The target is a bacterial DUF1460 domain-containing protein. Its binding site is made largely of loops, with some helix and strand, and mixes hydrophobic patches with charged side chains. The binder is a 66-residue minibinder that reaches this surface with an N-terminal loop, two helices and a short C-terminal tail. Nothing here was measured: structures and binding effects alike are computational predictions.

Target sequence: MTLDPQTLHTLQACLALRAATPPGAAKGELRALLAQQFLGLPYAANQLVGSATVPERLIIDFRGLDCFTLLDYVAALGVSDSVAAFIQNLIETRYADGEISFPQRKHFFSDWACRSKVVARDITALIGSLAVTVEKSLNQKADGGVYLAGLPVVARTITHIPGTDVDAGCISRLRSGDYIGIYTPLAGLDVTHVGILVHTAAGPVLRHASSHPSRHKVVDSPFIEYVRATSGIVVLRPE

Starting binder: QLPEFSFFHSRFSKDVLKEAFKEFGKKLDDLIRKSDDDDDDDDDFSEKLEKLLQEFLKMLYIIFYP

Co-folded model of the target and the binder:
């Protein structure tokens, strides 16, 4: 696997930061530190290669990030002490059972909490007592068609905290490094956006690869203001 | 009517936007049909419509401005 110079530079900087972190540091704090190295990197859609008709390829490219590849990279870096370890951990993070194929790609945020290798635990109900559960038929559109051709429809219970119910109590129970999914009521989908919760001196932020036209890069958005304008949040805590 | 797809989400691009409008349209049609059958409270219809619009606008906002 040959990485472009810009990707390798950032990857090596992350590995050096991890090596400099004391043993026993909180998993989430390490992920927040690693995610900080991605701030300002450009947003780019459609970076992954693979579909029902195109063979899957493992893509590692920090020159353009979408919201989910940012999380893939940060999660894999959080458990990696070398470039070789990062590549292997990324495969296990992004693909169920470590198989590089379109069917095994974790297409849904909730896959992270239930498809092997499981990389996070769904703690949404512990964050907010007003969490709501919704039964979803993931991949299946309201009219019965599918988002992902050739892939199954998966029954899954999705728990979210409505955006207007995210209060100071919820914030106090969130930890830096928690993965945040932006819940959608759309049939067949769990979330439509993802990011990482980080507590800063100026308050909590969502660290995320934003496709917003005025940003179009990895940024910090004020968390409370951001999520209260949404349908709600799903919280996955790093394992 | 709709912004260009250059503002779409990375995982489910155009399909997410299309489904948002389809689901909104279906819910709006259902609301109008129930209002016609019920024959009574215009304030109730207005309240339900406002709630439906608020939910739809929240969803669109994240599609365009994640």

Every substitution is in the binder, and each variant is compared with the working design, the best one so far.

After F7M, F8Y, K58E and F64Y, does the binder bind the target more or less avidly?

Result: Far less avidly, the prediction suggests, with no reliable pose. The three phenylalanines only graze the target, while K58 in helix 2 rests on target A229. These modest contacts do not explain so large a loss.

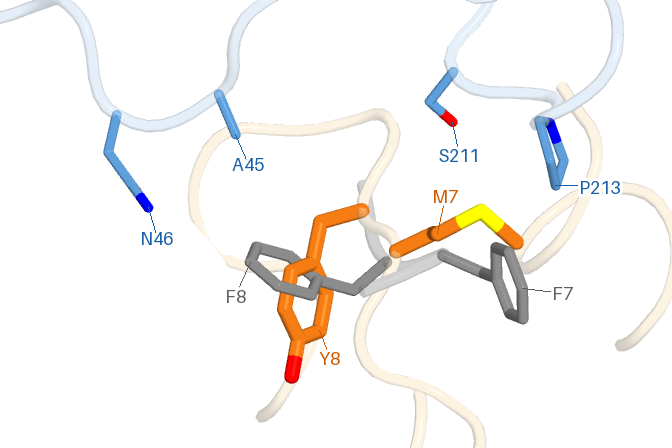
F8Y and F7M near target A45, N46, S211 and P213, with old side chains gray, new ones orange and target residues blue. The close-ups each come from a single predicted structure, whose polar contacts are dashed; only those that persist from model to model count as bonds in the text.

What do F7I, D15M, A20W and P66D do to affinity for the target?

Result: They sharply reduce predicted affinity and leave the pose uncertain. Methionine cannot keep the salt bridge from D15 in helix 1 to target K141, and tryptophan may crowd the spot where A20 meets target L186. The tail also loses the proline that lies against target H193.

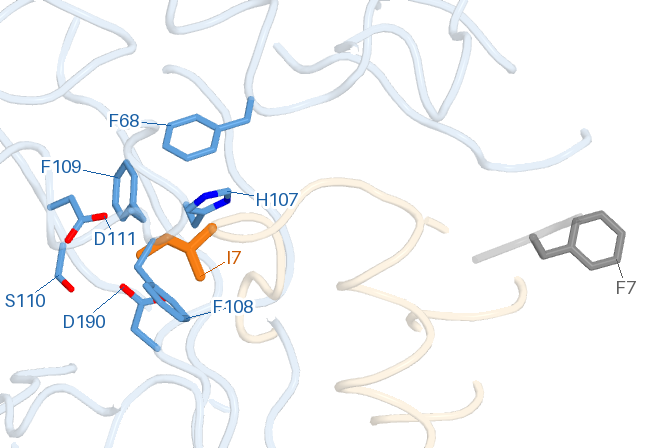
F7I, overlaid on the earlier pose, near target F68, H107 and F108.

Does the variant with F12Y, V16I, E19I and E23Y outperform the working design at binding?

Result: No, it is predicted to underperform badly, and no placement is convincing. Loop residue F12 sits among target F108, L148 and L189, a greasy setting that may not suit a hydroxyl. Along helix 1, the substitutions also disturb V16 on target L189, E19 on target K141 and Y147, and the hydrogen bond from E23 to the backbone of target A187.

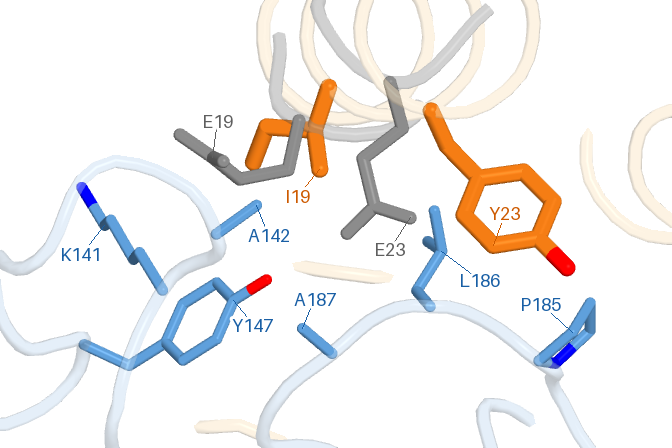
E19I and E23Y near target K141, A142, Y147 and L186.

With F12I, E19P, I62L and P66E, is binding more or less avid?

Result: Much less avid, as modelled, without a dependable pose. Proline at 19 could distort helix 1, since it lacks a backbone hydrogen-bond donor. Leucine reshapes the helix 2 side chain that fits against target I182, Y226 and T230. No single cause can be separated out.

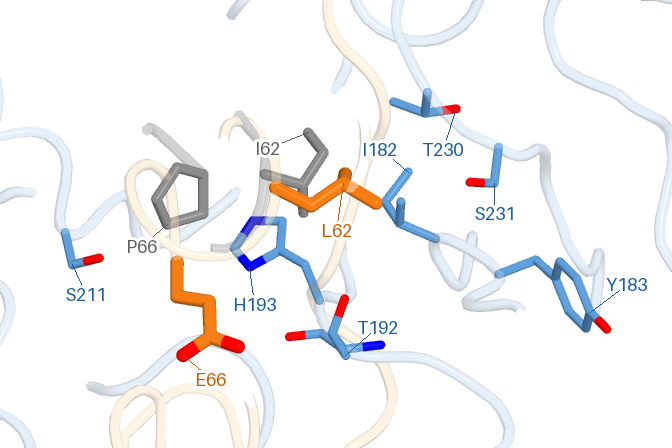
P66E and I62L, overlaid on the earlier pose, near target I182, T192, H193 and T230.

How do R11Y, D15Y and P66K affect affinity?

Result: Predicted affinity falls steeply. Loop residue R11 lies on target F68 and pairs with target D72, whereas Y11 finds no lasting partner. Y15 still touches target Y147 but gives up the salt bridge to target K141. K66 adds hydrogen bonds around target T192, S211 and H212, apparently too little to offset the lost charge pairs.

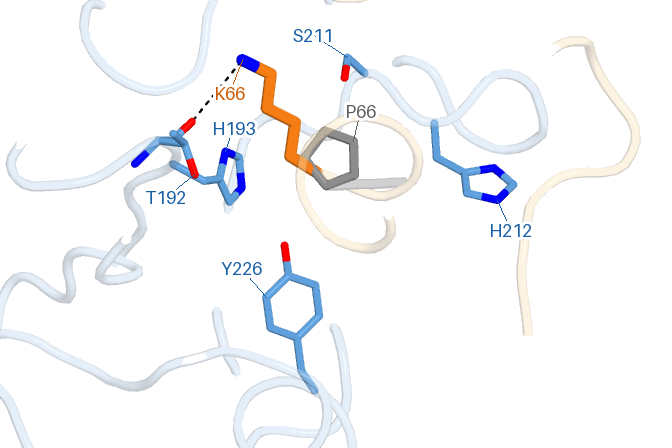
P66K near target T192, H193, S211 and H212.

Does the D15K, K58Q and I62L variant bind better than the working design?

Result: No, it is expected to bind far worse, and its pose is unresolved. K15 puts a positive charge where aspartate pairs with target K141, so repulsion is plausible. The two helix 2 substitutions, facing target A229 and I182, may contribute as well.

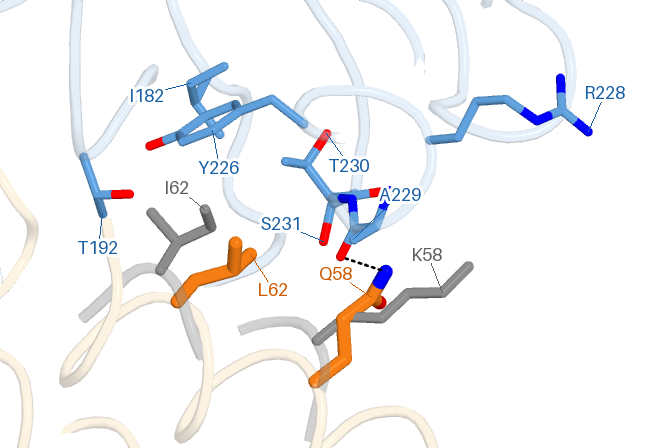
I62L and K58Q near target I182, Y226, A229 and T230.

After R11E, D15G, K58N and I62R, does the binder hold on more or less avidly?

Result: Less avidly, by prediction, and in a shifted pose. E11 trades the salt bridge to target D72 for contact with target L148. G15 and N58 only brush their former partners, and R62 keeps target Y226 and T230 but loses I182, perhaps because a charged group suits that hydrophobic neighbor poorly. Some contacts appear elsewhere, but binder E23 lets go of target A142 and A187.

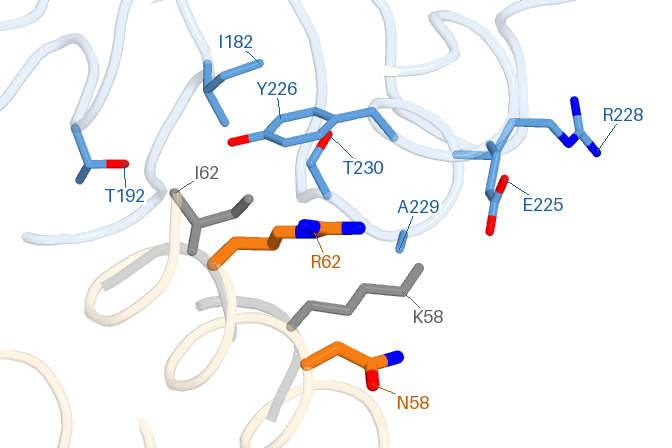
I62R and K58N near target I182, Y226, A229 and T230.

What happens to affinity with F8Y, D15K, E19D and M59Q?

Result: It is computed to drop greatly, with no trustworthy pose. Lysine again replaces the acidic partner of target K141, and D19 has a shorter reach toward target Y147. In helix 2, polar glutamine replaces a methionine nestled against target P185 and L186, which may weaken that hydrophobic contact.

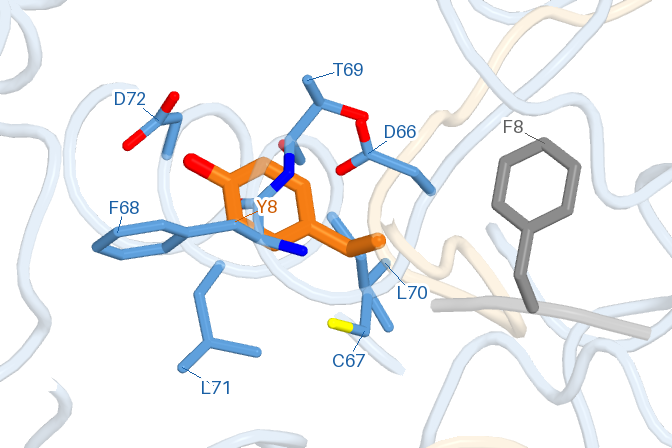
F8Y, overlaid on the earlier pose, near target D66, F68, T69 and D72.

Does the D15E and Y65F variant outperform the working design?

Result: No, they are predicted to perform alike, so the starting binder remains the working design. E15 preserves both the salt bridge to target K141 and the packing on target Y147. In the tail, F65 lies against target H212 and P213 just as tyrosine does, suggesting that the hydroxyl is dispensable.

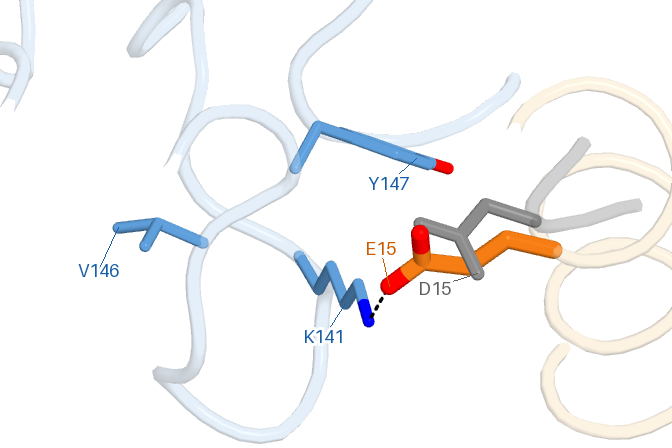
D15E near target K141, V146 and Y147.

After F8Y and E19Q, is the target bound more or less avidly?

Result: More avidly, the model suggests, and both substitutions enter the working design. Q19 retains the packing on target K141 and Y147 while removing a negative charge close to target D143, a plausible source of the gain. Residue 8 moves from grazing target Y43 and S211 to grazing H107. F8Y also appears in two much poorer variants, so its own share is unclear.

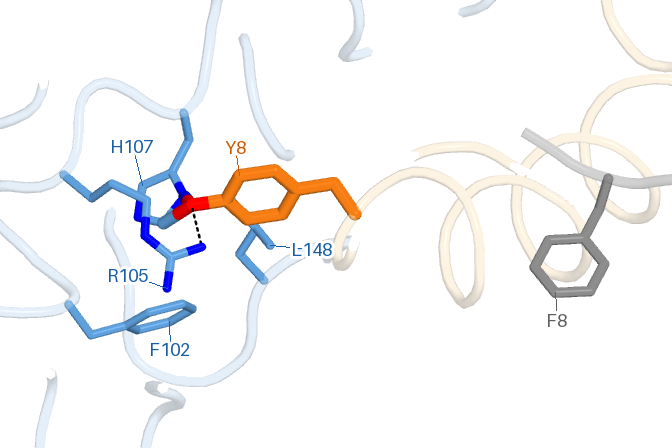
F8Y near target F102, R105, H107 and L148, with the old binder overlaid on the new pose.

What do F5H, S6K, Y8F and Y65I do to affinity?

Result: They reduce it in the prediction. In the N-terminal loop, K6 loses the backbone hydrogen bond that S6 makes to target Y43, H5 only skims target S211, and F8 has no stable contact. I65 keeps target H212 but loses P213, suggesting that a flat ring covers this pair better.

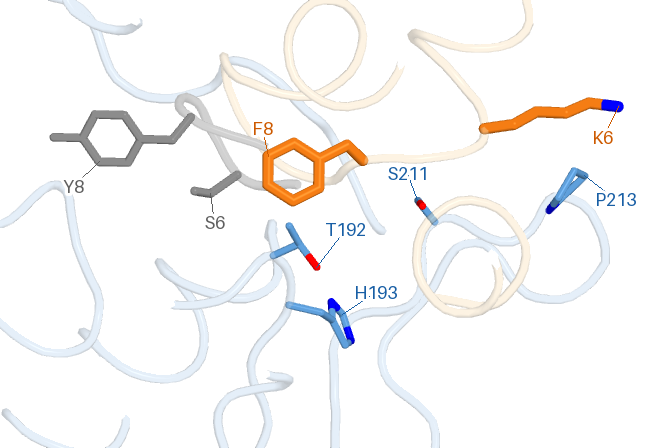
Y8F and S6K near target T192, H193, S211 and P213, with the old binder overlaid on the new pose.

Does the E4D and F7Y variant outperform the working design at binding?

Result: No, it is predicted to underperform. The shorter D4 loses a faint contact with target A45, while Y7 gains a faint one with target Y43. Such small differences do not account for the decline.

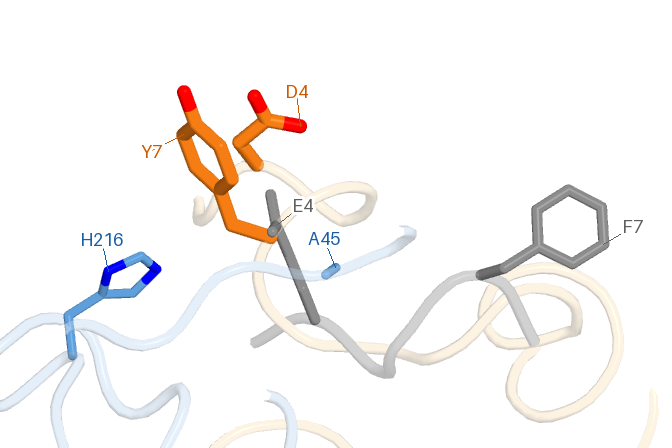
F7Y and E4D near target A45 and H216, with the old binder overlaid on the new pose.

With H9G, F12I, I62V and Y65F, does the binder bind more or less avidly?

Result: More avidly, as computed, and all four are carried forward. G9 leaves target T192 and lightly touches target N46, L48 and R105. The smaller I12 keeps target Y147 but not L148, V62 keeps target I182 and T230 but not Y226, and F65 stays on target H212 and P213.

The pose shifts, bringing binder F7 onto target F68 and binder Y8 onto target F108 and L189. Glycine's flexibility may let the loop seat these rings, though no variant tests H9G alone.

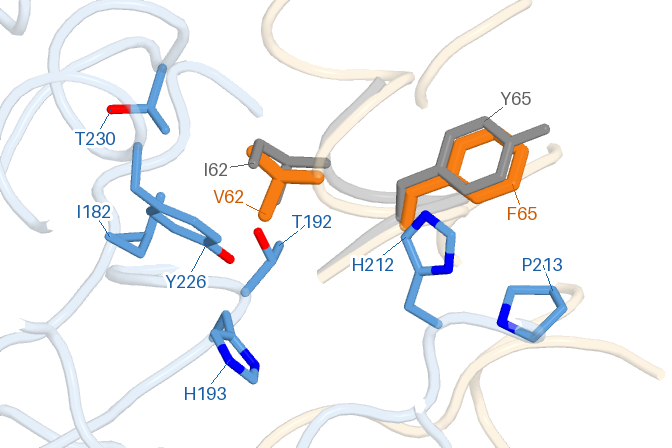
I62V and Y65F near target I182, H212, P213 and T230.

How does affinity respond to P3V, E4R, E23Q and F65E?

Result: It is predicted to fall. E65 exchanges ring packing on target H212 and P213 for a salt bridge to target R215. Q23 still hydrogen-bonds to the target backbone but loses contact with target A142. R4 gains a hold on target A45 and S211, and residue 3 stays unengaged. Binder Y61 makes new contacts, but I12 slips off target Y147 and P66 off target H193, so lost packing may outweigh the gains.

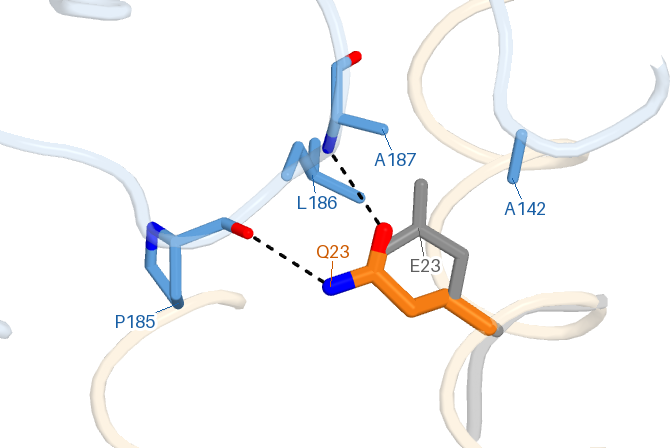
E23Q near target A142, P185, L186 and A187.

Does the variant with Q1N, F7Y and R11N outperform the working design?

Result: Yes, it is predicted to outperform, and all three are kept. Y7 extends its packing from target F68 to F108 and L189, while binder Y8 moves off those two residues onto target L48 and F68. Binder E4 gains a hydrogen bond to target H216. Residue 1 has no steady contact, and residue 11 just grazes target N46 before and after, so arginine no longer has a salt bridge to lose. F7Y is the likeliest contributor, but its earlier showing beside E4D suggests that it depends on its surroundings.

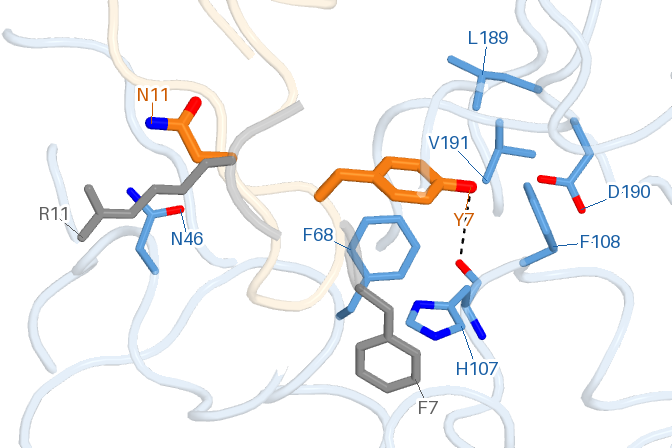
F7Y and R11N near target N46, F68, F108 and L189, with the old binder overlaid on the new pose.

This variant is the best overall, with a confidently modelled interface and far better predicted binding than the start. It carries Q1N, F7Y, F8Y, H9G, R11N, F12I, E19Q, I62V and Y65F.

Final binder: NLPEFSYYGSNISKDVLKQAFKEFGKKLDDLIRKSDDDDDDDDDFSEKLEKLLQEFLKMLYVIFFP

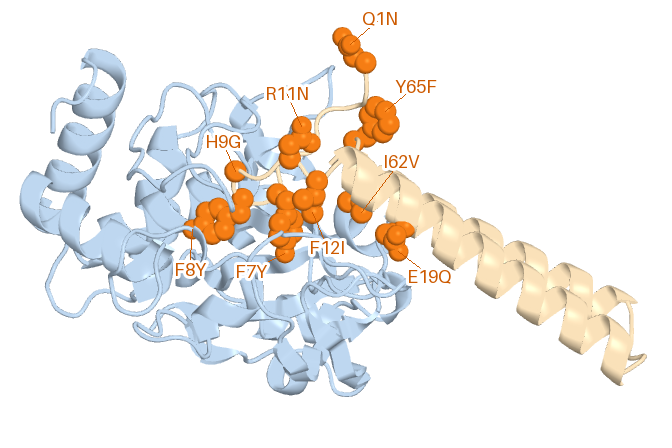
The final complex, with the target pale blue, the binder pale orange and side chains that differ from the start as orange spheres.

What, then, does this target want? The predictions favor aromatic rings in the binder's N-terminal loop, with a flexible glycine at 9. Y7 covers target F68, F108 and L189, while Y8 lies among target L48, F68 and R105 to H107 and hydrogen-bonds to target D72. Small polar residues flank them, S6 bonding to target D66 and S10 to target R105.

Along helix 1, they favor an acid at 15 for target K141, a neutral amide at 19 and a lysine at 22 near target D143, and glutamate at 23 for the backbone of target A187. Binder I12 and V16 supply hydrophobic contact with target Y147. Helix 2 and the tail suit nonpolar side chains: methionine at 59 on target P185 and L186, valine or isoleucine at 62 on target I182 and T230, a ring at 65 on target H212 and P213, and proline at 66 on target H193.

The predictions discourage losing the acid at 15, putting proline into helix 1, and introducing charge at 62, 65 or 66. Because substitutions always come in groups here, these preferences remain inferences.